# Designing a minibinder for a Corallibacter fibronectin type III domain-containing protein

The target is a fibronectin type III domain-containing protein from Corallibacter.

Target sequence: MKKFFYVTLAFLTMLSCAKDDDGNIVPIPFQNCLQPHNLDASSITTTSAVIEWSDRNDSNFFNLEFGLNGFQLGTGSRINVNSDNVQLIDLEPNTPYDFYVRSNCGGNDYSDWSGPSSFVTD

Starting binder sequence: SELDRLIAELRELVEGSRSESAHLFFRRAQNTVAALHQEDDPEQREFLMAQLRSFADKVVERVRQQ

Computed backbone of the complex, before any changes:
Amino acid sequence: MKKFFYVTLAFLTMLSCAKDDDGNIVPIPFQNCLQPHNLDASSITTTSAVIEWSDRNDSNFFNLEFGLNGFQLGTGSRINVNSDNVQLIDLEPNTPYDFYVRSNCGGNDYSDWSGPSSFVTD
Amino acid sequence: SELDRLIAELRELVEGSRSESAHLFFRRAQNTVAALHQEDDPEQREFLMAQLRSFADKVVERVRQQ
């Protein structure tokens, strides 16, 4: 049933990043990978919250990092998300949290992080 | 390779299209394949494969809309 995987794996290592200069004019520059907007938390309980944001790239893939209020980006819990929202669970009650979101536009093409945005569990 | 064949098929579709969006998603698909070549973690590979499928589908969709 994996029809998309019938294509034989390519030996693309050296060629996948190549840009040919011999008459292949690069089109007008595309938009860079844009950071998400409208970060918000809702449906907050004592141990959970729904995090949501707006996708500006029609890419539908993101990284989310969250932690206790004031945590340094790079030190929190990082998760991959394939939607414009996610529910965080197993949170501590009566606790302030920060979160950051960035777009993943493919490969190593990430947007800047948006955030921090904050919420407090009940 | 399966990834080479997918990219070749997408290139043929995009080559005949004036859709800037189709070209954008084709470039994103290429970047995702490049990341797959460097990723050994099965969970991350699965995420990248889902991403590749999504971008490939968008290429097809945008080409059809022109």
């Amino acid at each position: 049933m994996k029809k998309f995987f019938y294509v034989t794996l390519a030996f693309l290592t050296m060629l996948s990043c190549a840009k040919d200069d011999d008459g292949n004019i690069v089109p007008i520059p595309f938009q860079n990978c844009l950071q998400p907007h409208n970060l918000d938390a809702s449906s907050i309980t004592t141990t959970s919250a729904v995090i949501e944001w707006s996708d500006r790239n029609d890419s539908n893939f993101f990284n989310l990092e969250f932690g206790l209020n004031g945590f340094q980006l790079g030190t929190g819990s990082r998760i991959n998300v394939n939607s414009d929202n996610v529910q965080l669970i197993d949170l501590e009650p009566n606790t302030p949290y920060d979160f950051y979101v960035r777009s993943n536009c493919g490969g190593n093409d990430y947007s800047d992080w948006s955030g921090p945005s904050s919420f407090v569990t009940d | 390779s399966e990834l080479d064949r997918l990219i070749a098929e997408l290139r043929e579709l995009v080559e005949g299209s004036r859709s800037e969006s189709a070209h954008l998603f084709f470039r994103r698909a290429q970047n995702t394949v490049a990341a797959l070549h460097q990723e050994d973690d099965p969970e991350q590979r699965e995420f990248l494969m889902a991403q590749l499928r999504s971008f490939a589908d968008k290429v097809v969709e945008r080409v059809r809309q022109q």

Every structure and binding outcome described here is a computational prediction rather than a measurement.

## 1. R5->K and H37->Y

Is the binder with the swaps R5->K and H37->Y a weaker or stronger partner for the target? Apparently neither, according to the prediction.

Binder positions 5, on helix 1, and 37, on helix 2, have no lasting contact with the target before or after, which probably explains the tie despite a shift in pose. The starting binder remains the template, meaning the best design so far, from which the next is made and against which it is judged.

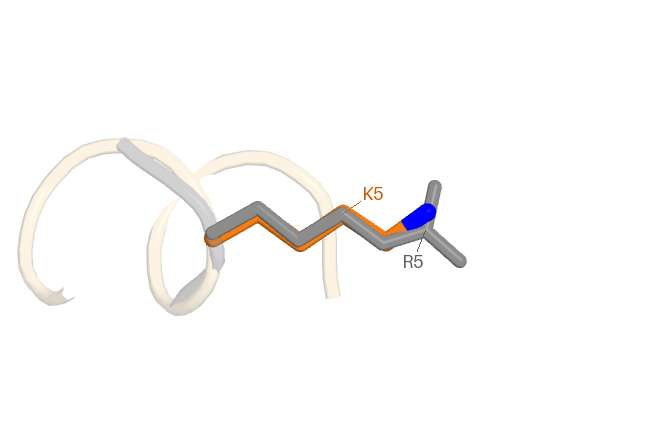
R5->K is shown with the old side chain in gray and the new in orange; target residues, blue in these close-ups, are too distant to appear here. Dashes in these pictures mark polar contacts in a single prediction; the description keeps to bonds found in a majority of the models.

## 2. F25->H and R28->D

Which tag fits the F25->H and R28->D design: better, worse or tie? Worse, by prediction.

On the template's helix 2, F25 rests against target D58, while R28 hydrogen-bonds to the backbone of target N57 and leans on target C105. The new design cannot be placed reliably, so its contacts are unknown. Turning a long, positive side chain into a short acid near target D58 may cost both reach and attraction, though the more polar histidine could share the blame. Neither swap is kept.

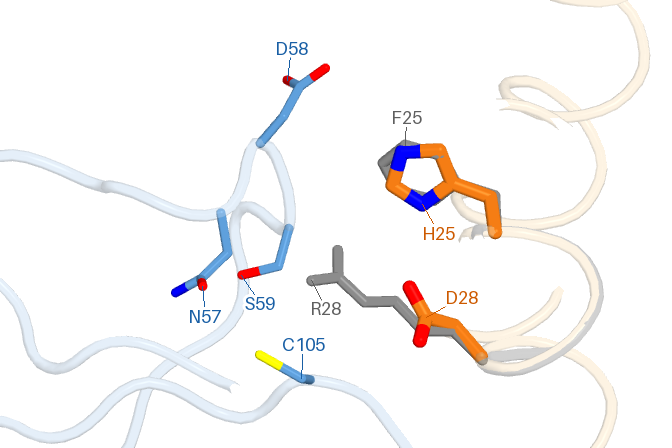
R28->D and F25->H are overlaid on the template's pose beside target N57, D58, S59 and C105.

## 3. A35->Y and F47->K

Does binding survive A35->Y and F47->K intact? No, it is predicted to weaken greatly.

Binder A35 sits against target G107, and binder F47, on helix 3, covers target F61 and N80. After the swaps, no dependable arrangement of the complex emerges. Tyrosine may be too large to fit against the glycine, and a charged lysine is probably a poor partner for an aromatic ring. Either could account for the loss, and the template stands.

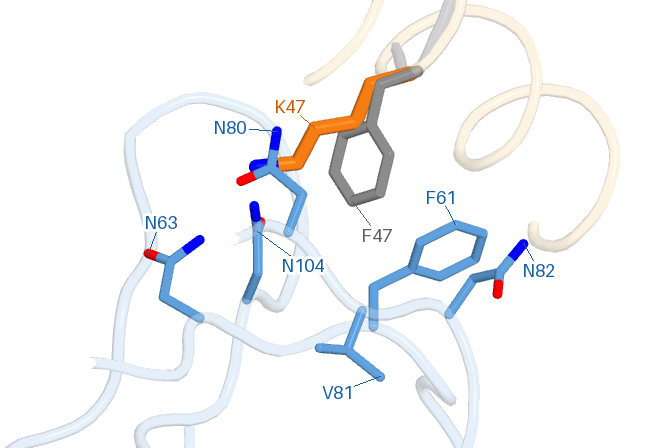
F47->K is overlaid on the template's pose near target F61, N80, V81 and N82.

## 4. S1->N and L6->Y

Is the design with S1->N and L6->Y a worse binder than the template? No, it is expected to bind about the same.

The pose moves, but neither the binder's first residue nor position 6 on helix 1 engages the target in either form. Even the bulky tyrosine seems to matter little away from the interface. The template is unchanged.

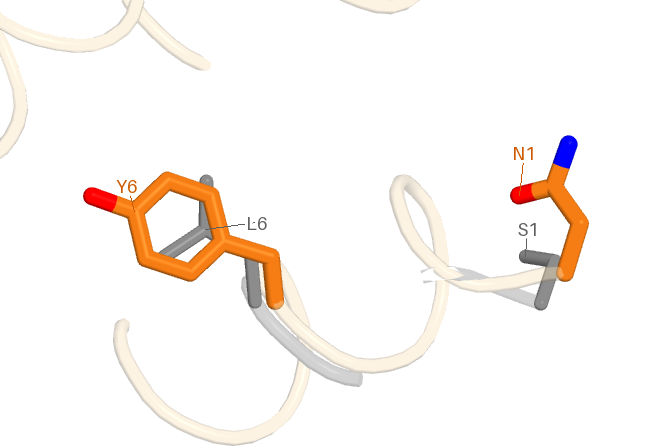
S1->N and L6->Y appear with no target residue close enough to draw.

## 5. Q51->Y and F55->L

Do Q51->Y and F55->L make a weaker or stronger partner for the target? Much weaker, the prediction suggests.

On the template's helix 3, Q51 lies against target F61 and hydrogen-bonds to the backbone and side chain of target N104. Binder F55 spreads across target S59, C105 and G106. The new design has no trustworthy placement. Tyrosine may crowd the space that glutamine fits, while leucine may cover less of the target's loops than a flat ring does. Both swaps are dropped.

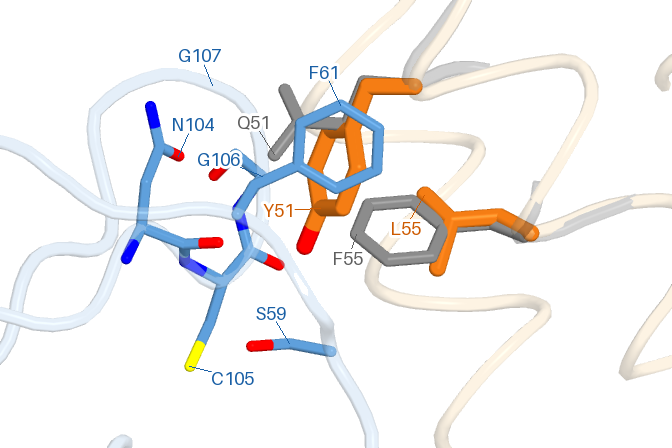
Q51->Y and F55->L are overlaid on the template's pose with target S59, F61 and N104 through G107.

## 6. A50->M and Q51->M

How would you tag the A50->M and Q51->M design: better, worse or tie? Better, and by a large predicted margin.

Binder A50 only grazes target F61, whereas M50 settles against both F61 and N82. Binder M51 gives up glutamine's hydrogen bonds to target N104 and instead nestles among target F61, N104 and G106. As the pose shifts, binder F47 also reaches target V81, and binder F55 reaches target F61.

Flexible, nonpolar methionines plausibly help enclose the target's F61 ring, outweighing the lost hydrogen bonds. The swaps arrive together, so neither earns the credit alone. This design becomes the template.

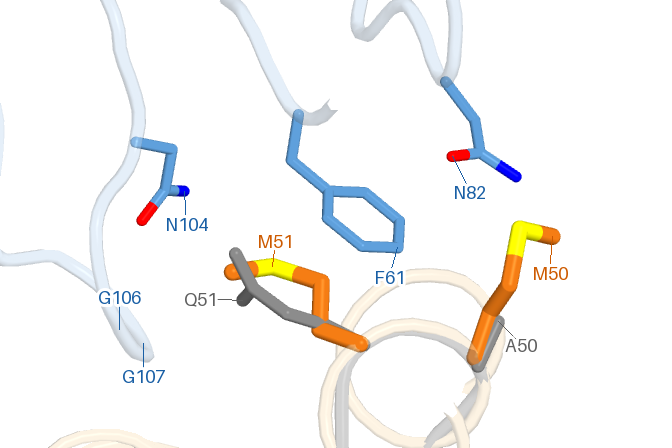
Q51->M and A50->M are shown with target F61, N82, N104, G106 and G107.

## 7. Q44->E and L48->Q

Does binding come through Q44->E and L48->Q intact? Yes, and it is predicted to improve.

On binder helix 3, E44 hydrogen-bonds to target N80, as Q44 does in the template. Binder L48 touches target G107, but Q48 holds no consistent contact here. In the altered pose, binder R27 meets target Q31, while binder M51 and F55 lose touch with target G106 and S59, respectively.

A carboxylate may accept the asparagine's hydrogen bond more strongly than an amide does, but the contacts do not clearly explain the gain. Both swaps pass into the template.

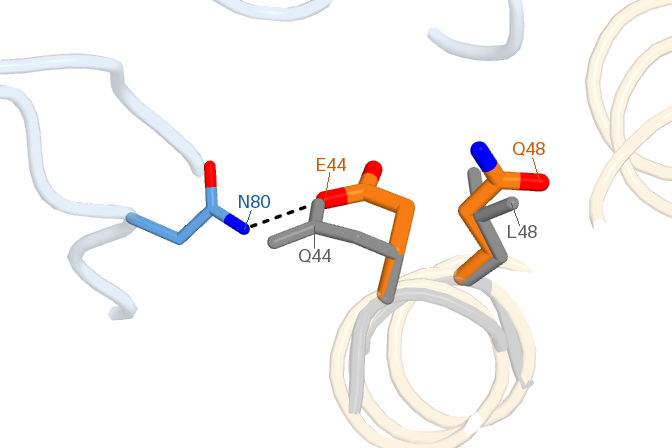
Q44->E and L48->Q are shown with target N80.

## 8. T32->A and A35->G

After T32->A and A35->G, does the design bind worse than the template? No, it is predicted to bind better.

Both swaps shrink helix 2 side chains facing the target's glycine-rich loop. Binder position 32 skims target G106 and G107 before and after, and position 35 goes from resting on G107 to merely brushing it. The gains come elsewhere as the pose adjusts. Binder N31 hydrogen-bonds to the backbone of target C105 and lies against G106, and binder E20 meets target I28, although binder R27 leaves target Q31.

Less bulk probably lets the helix approach the loop's backbone. The pair is carried forward in the new template.

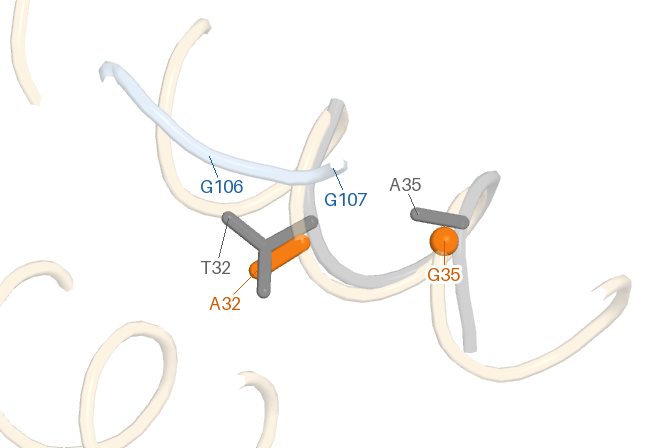
T32->A and A35->G are shown with target G106 and G107.

## 9. F25->W and M50->E

Is the F25->W and M50->E design a weaker or stronger partner? Weaker, it appears from the prediction.

Locally, contacts grow. Binder W25 touches target S59 as well as D58, and binder E50 stays against target F61 and N82 while adding a hydrogen bond to N82. Binder K58 also presses against target D58. But the pose shifts, binder N31 loses its hydrogen bond to the backbone of target C105, and binder M51 and F55 both leave target G106.

The hold on that loop may be worth more than the additions, and a charge beside target F61 may be costly to bury. The template stays.

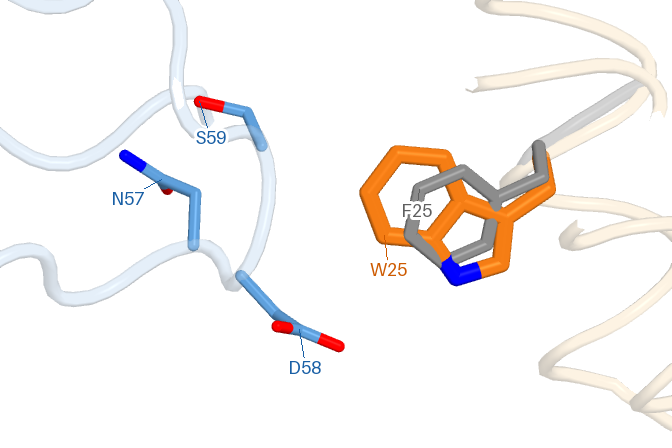
F25->W is shown with target N57, D58 and S59.

## 10. R5->W and R64->I

Which tag suits the R5->W and R64->I design: better, worse or tie? A predicted tie.

Binder positions 5 and 64, the latter near the end of helix 3, form no stable contact with the target in either design. The pose moves and binder E20 parts from target I28, which suggests that this contact is dispensable. Neither swap is adopted.

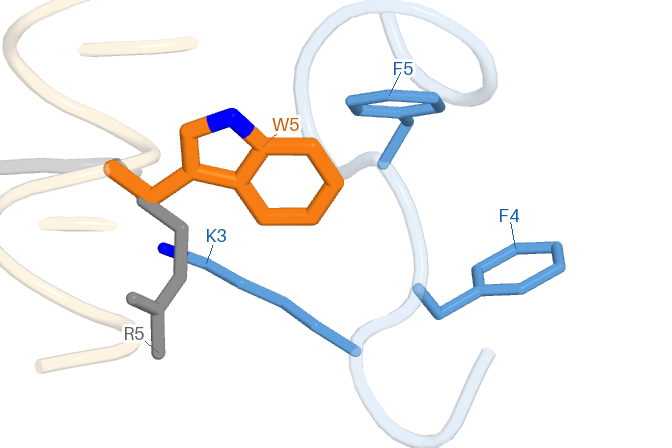
R5->W is shown with target K3, F4 and F5.

## 11. E9->D and R64->Y

Does binding survive E9->D and R64->Y intact? Yes, predicted binding is about the same.

Neither the shorter acid on helix 1 nor the ring on helix 3 engages the target, and the same is true of the residues they replace. Binder E20 again slips off target I28 at no evident cost. The template is retained.

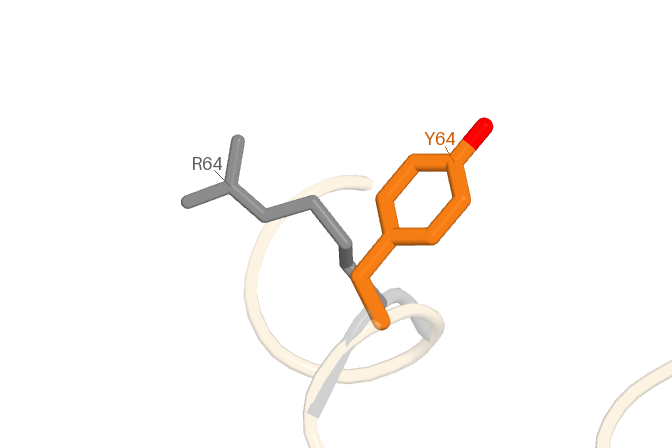
R64->Y appears with no target residue near enough to draw.

## 12. M51->F and R62->E

Is the design with M51->F and R62->E a worse binder than the template? Yes, its predicted binding is far worse.

Binder F51 still touches target F61 and G106, but trades N104 for C105. Binder R62 forms a salt bridge with target D58, whereas E62 finds no regular partner. In the shifted pose, binder Q38 gains a hydrogen bond to target N108, but binder E20, F25 and R28 come away from target I28, D58 and C105, respectively.

The reversed charge likely repels target D58, and a rigid ring may fit binder position 51 less well than methionine. These effects cannot be separated, and both swaps are discarded.

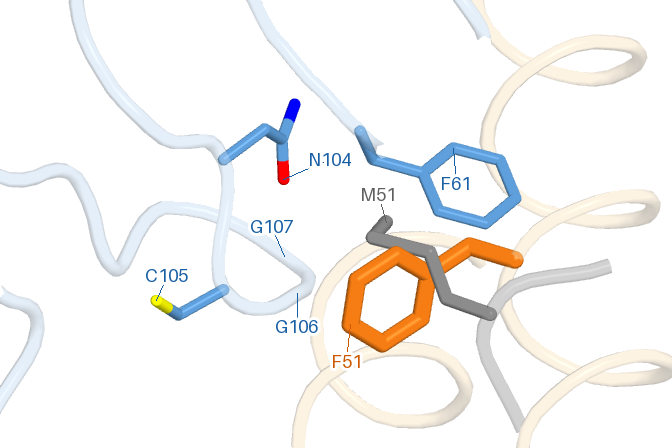
M51->F is shown with target F61 and N104 through G107.

## 13. L6->I and E15->A

Do L6->I and E15->A make a weaker or stronger partner? Neither, as far as the prediction shows.

Both binder positions lie on helix 1, without sustained target contact before or after, which probably accounts for the tie. The pose shifts and binder E20 loses target I28. The template remains as it is.

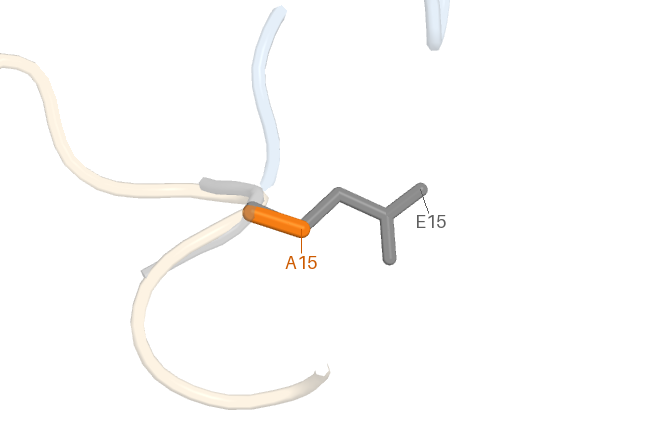
E15->A appears with no target residue within drawing range.

## 14. E9->Q and A32->Y

How should the E9->Q and A32->Y design be tagged: better, worse or tie? Worse, with a large predicted loss.

In the template, binder E9 has no regular target partner and binder A32 just brushes target G106 and G107. The new design finds no convincing position on the target. Tyrosine is the likelier cause, since position 9 tolerates a swap in design 11 and a large ring at 32 would plausibly block the close approach to the loop. The template is kept.

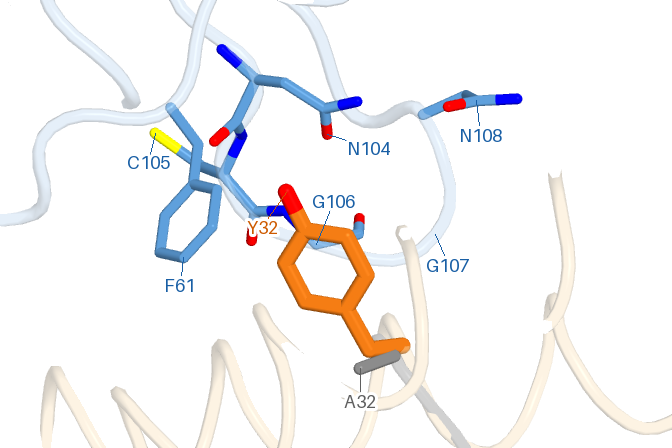
A32->Y is overlaid on the template's pose beside target F61 and N104 through N108.

## 15. R28->E and R64->Q

Does binding stay intact after R28->E and R64->Q? No, it is predicted to weaken sharply.

The template's R28 hydrogen-bonds to the backbone of target N57 and rests on target C105, while its R64 has no firm contact. The new complex is too uncertain to read. Because binder position 64 accepts other swaps, suspicion falls on R28->E. Like the aspartate in design 2, glutamate cannot replace arginine as a hydrogen-bond donor, and it may be repelled by target D58 and D109. Neither swap is carried forward.

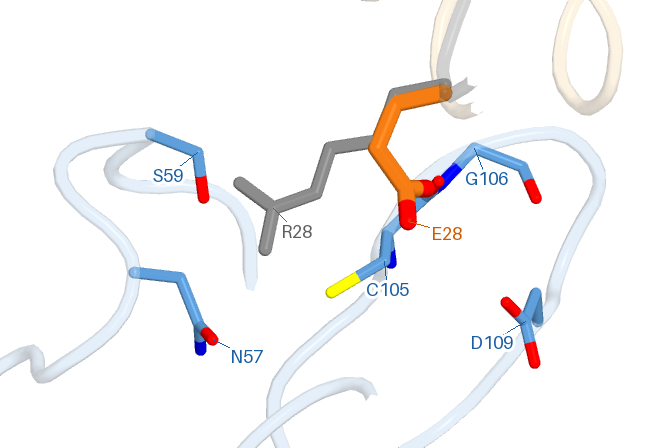
R28->E is overlaid on the template's pose with target N57, S59, C105, G106 and D109.

## 16. F25->Y and A56->E

With F25->Y and A56->E, does the design bind worse than the template? Yes, it is predicted to bind worse.

Binder F25 lies against target D58, whereas Y25 hydrogen-bonds to that residue's backbone and side chain. Binder position 56 has no persistent target contact either way. As the pose moves, binder K58 and N31 lose their hydrogen bonds to the backbones of target D58 and C105, respectively, and binder E20 leaves target I28.

The new hydrogen bonds may come at the expense of existing ones, though an indirect effect of E56 is also possible. The template stands.

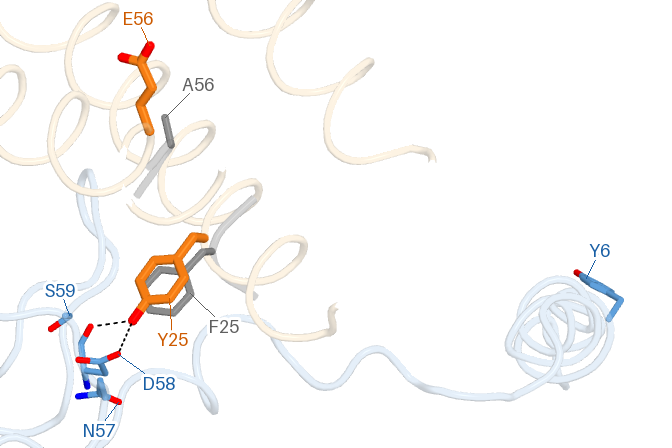
F25->Y and A56->E are shown with target Y6, N57, D58 and S59.

## What this target wants from a binder

Design 8 is the best overall, with a confidently modelled interface and far better predicted binding than the start. It carries T32->A, A35->G, Q44->E, L48->Q, A50->M and Q51->M.

Final binder sequence: SELDRLIAELRELVEGSRSESAHLFFRRAQNAVAGLHQEDDPEEREFQMMMLRSFADKVVERVRQQ

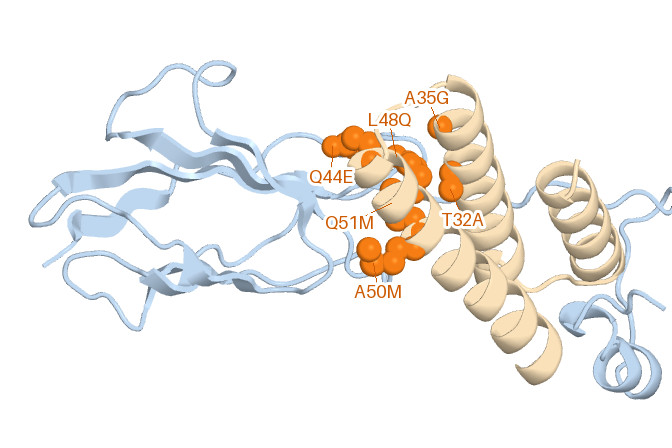
The whole final complex shows the target in pale blue and the binder in pale orange, with side chains that differ from the start as orange spheres.

The predictions favor a largely nonpolar cradle around target F61, built from binder F47, M50, M51, S54 and F55. Flexible methionines appear to suit positions 50 and 51, with phenylalanines on either side. Polar residues line the rim: binder E44 hydrogen-bonds to target N80, and in this design binder Q48 hydrogen-bonds to target N108 and the backbone of G107.

Around target N57 and D58, they favor long, positive side chains at binder positions 28, 58 and 62, with phenylalanine at 25. Opposite target G106 and G107, they favor very small residues at binder positions 32 and 35, which seem to let binder N31 hydrogen-bond to target C105 and D109.

The predictions argue against acids at binder positions 28, 50 and 62, aromatic rings at 32, 35 and 51, and the replacements tried for F25, F47 and F55, although each warning is inferred from paired swaps. They show little to gain at the sites tried on helix 1 or near the binder's ends.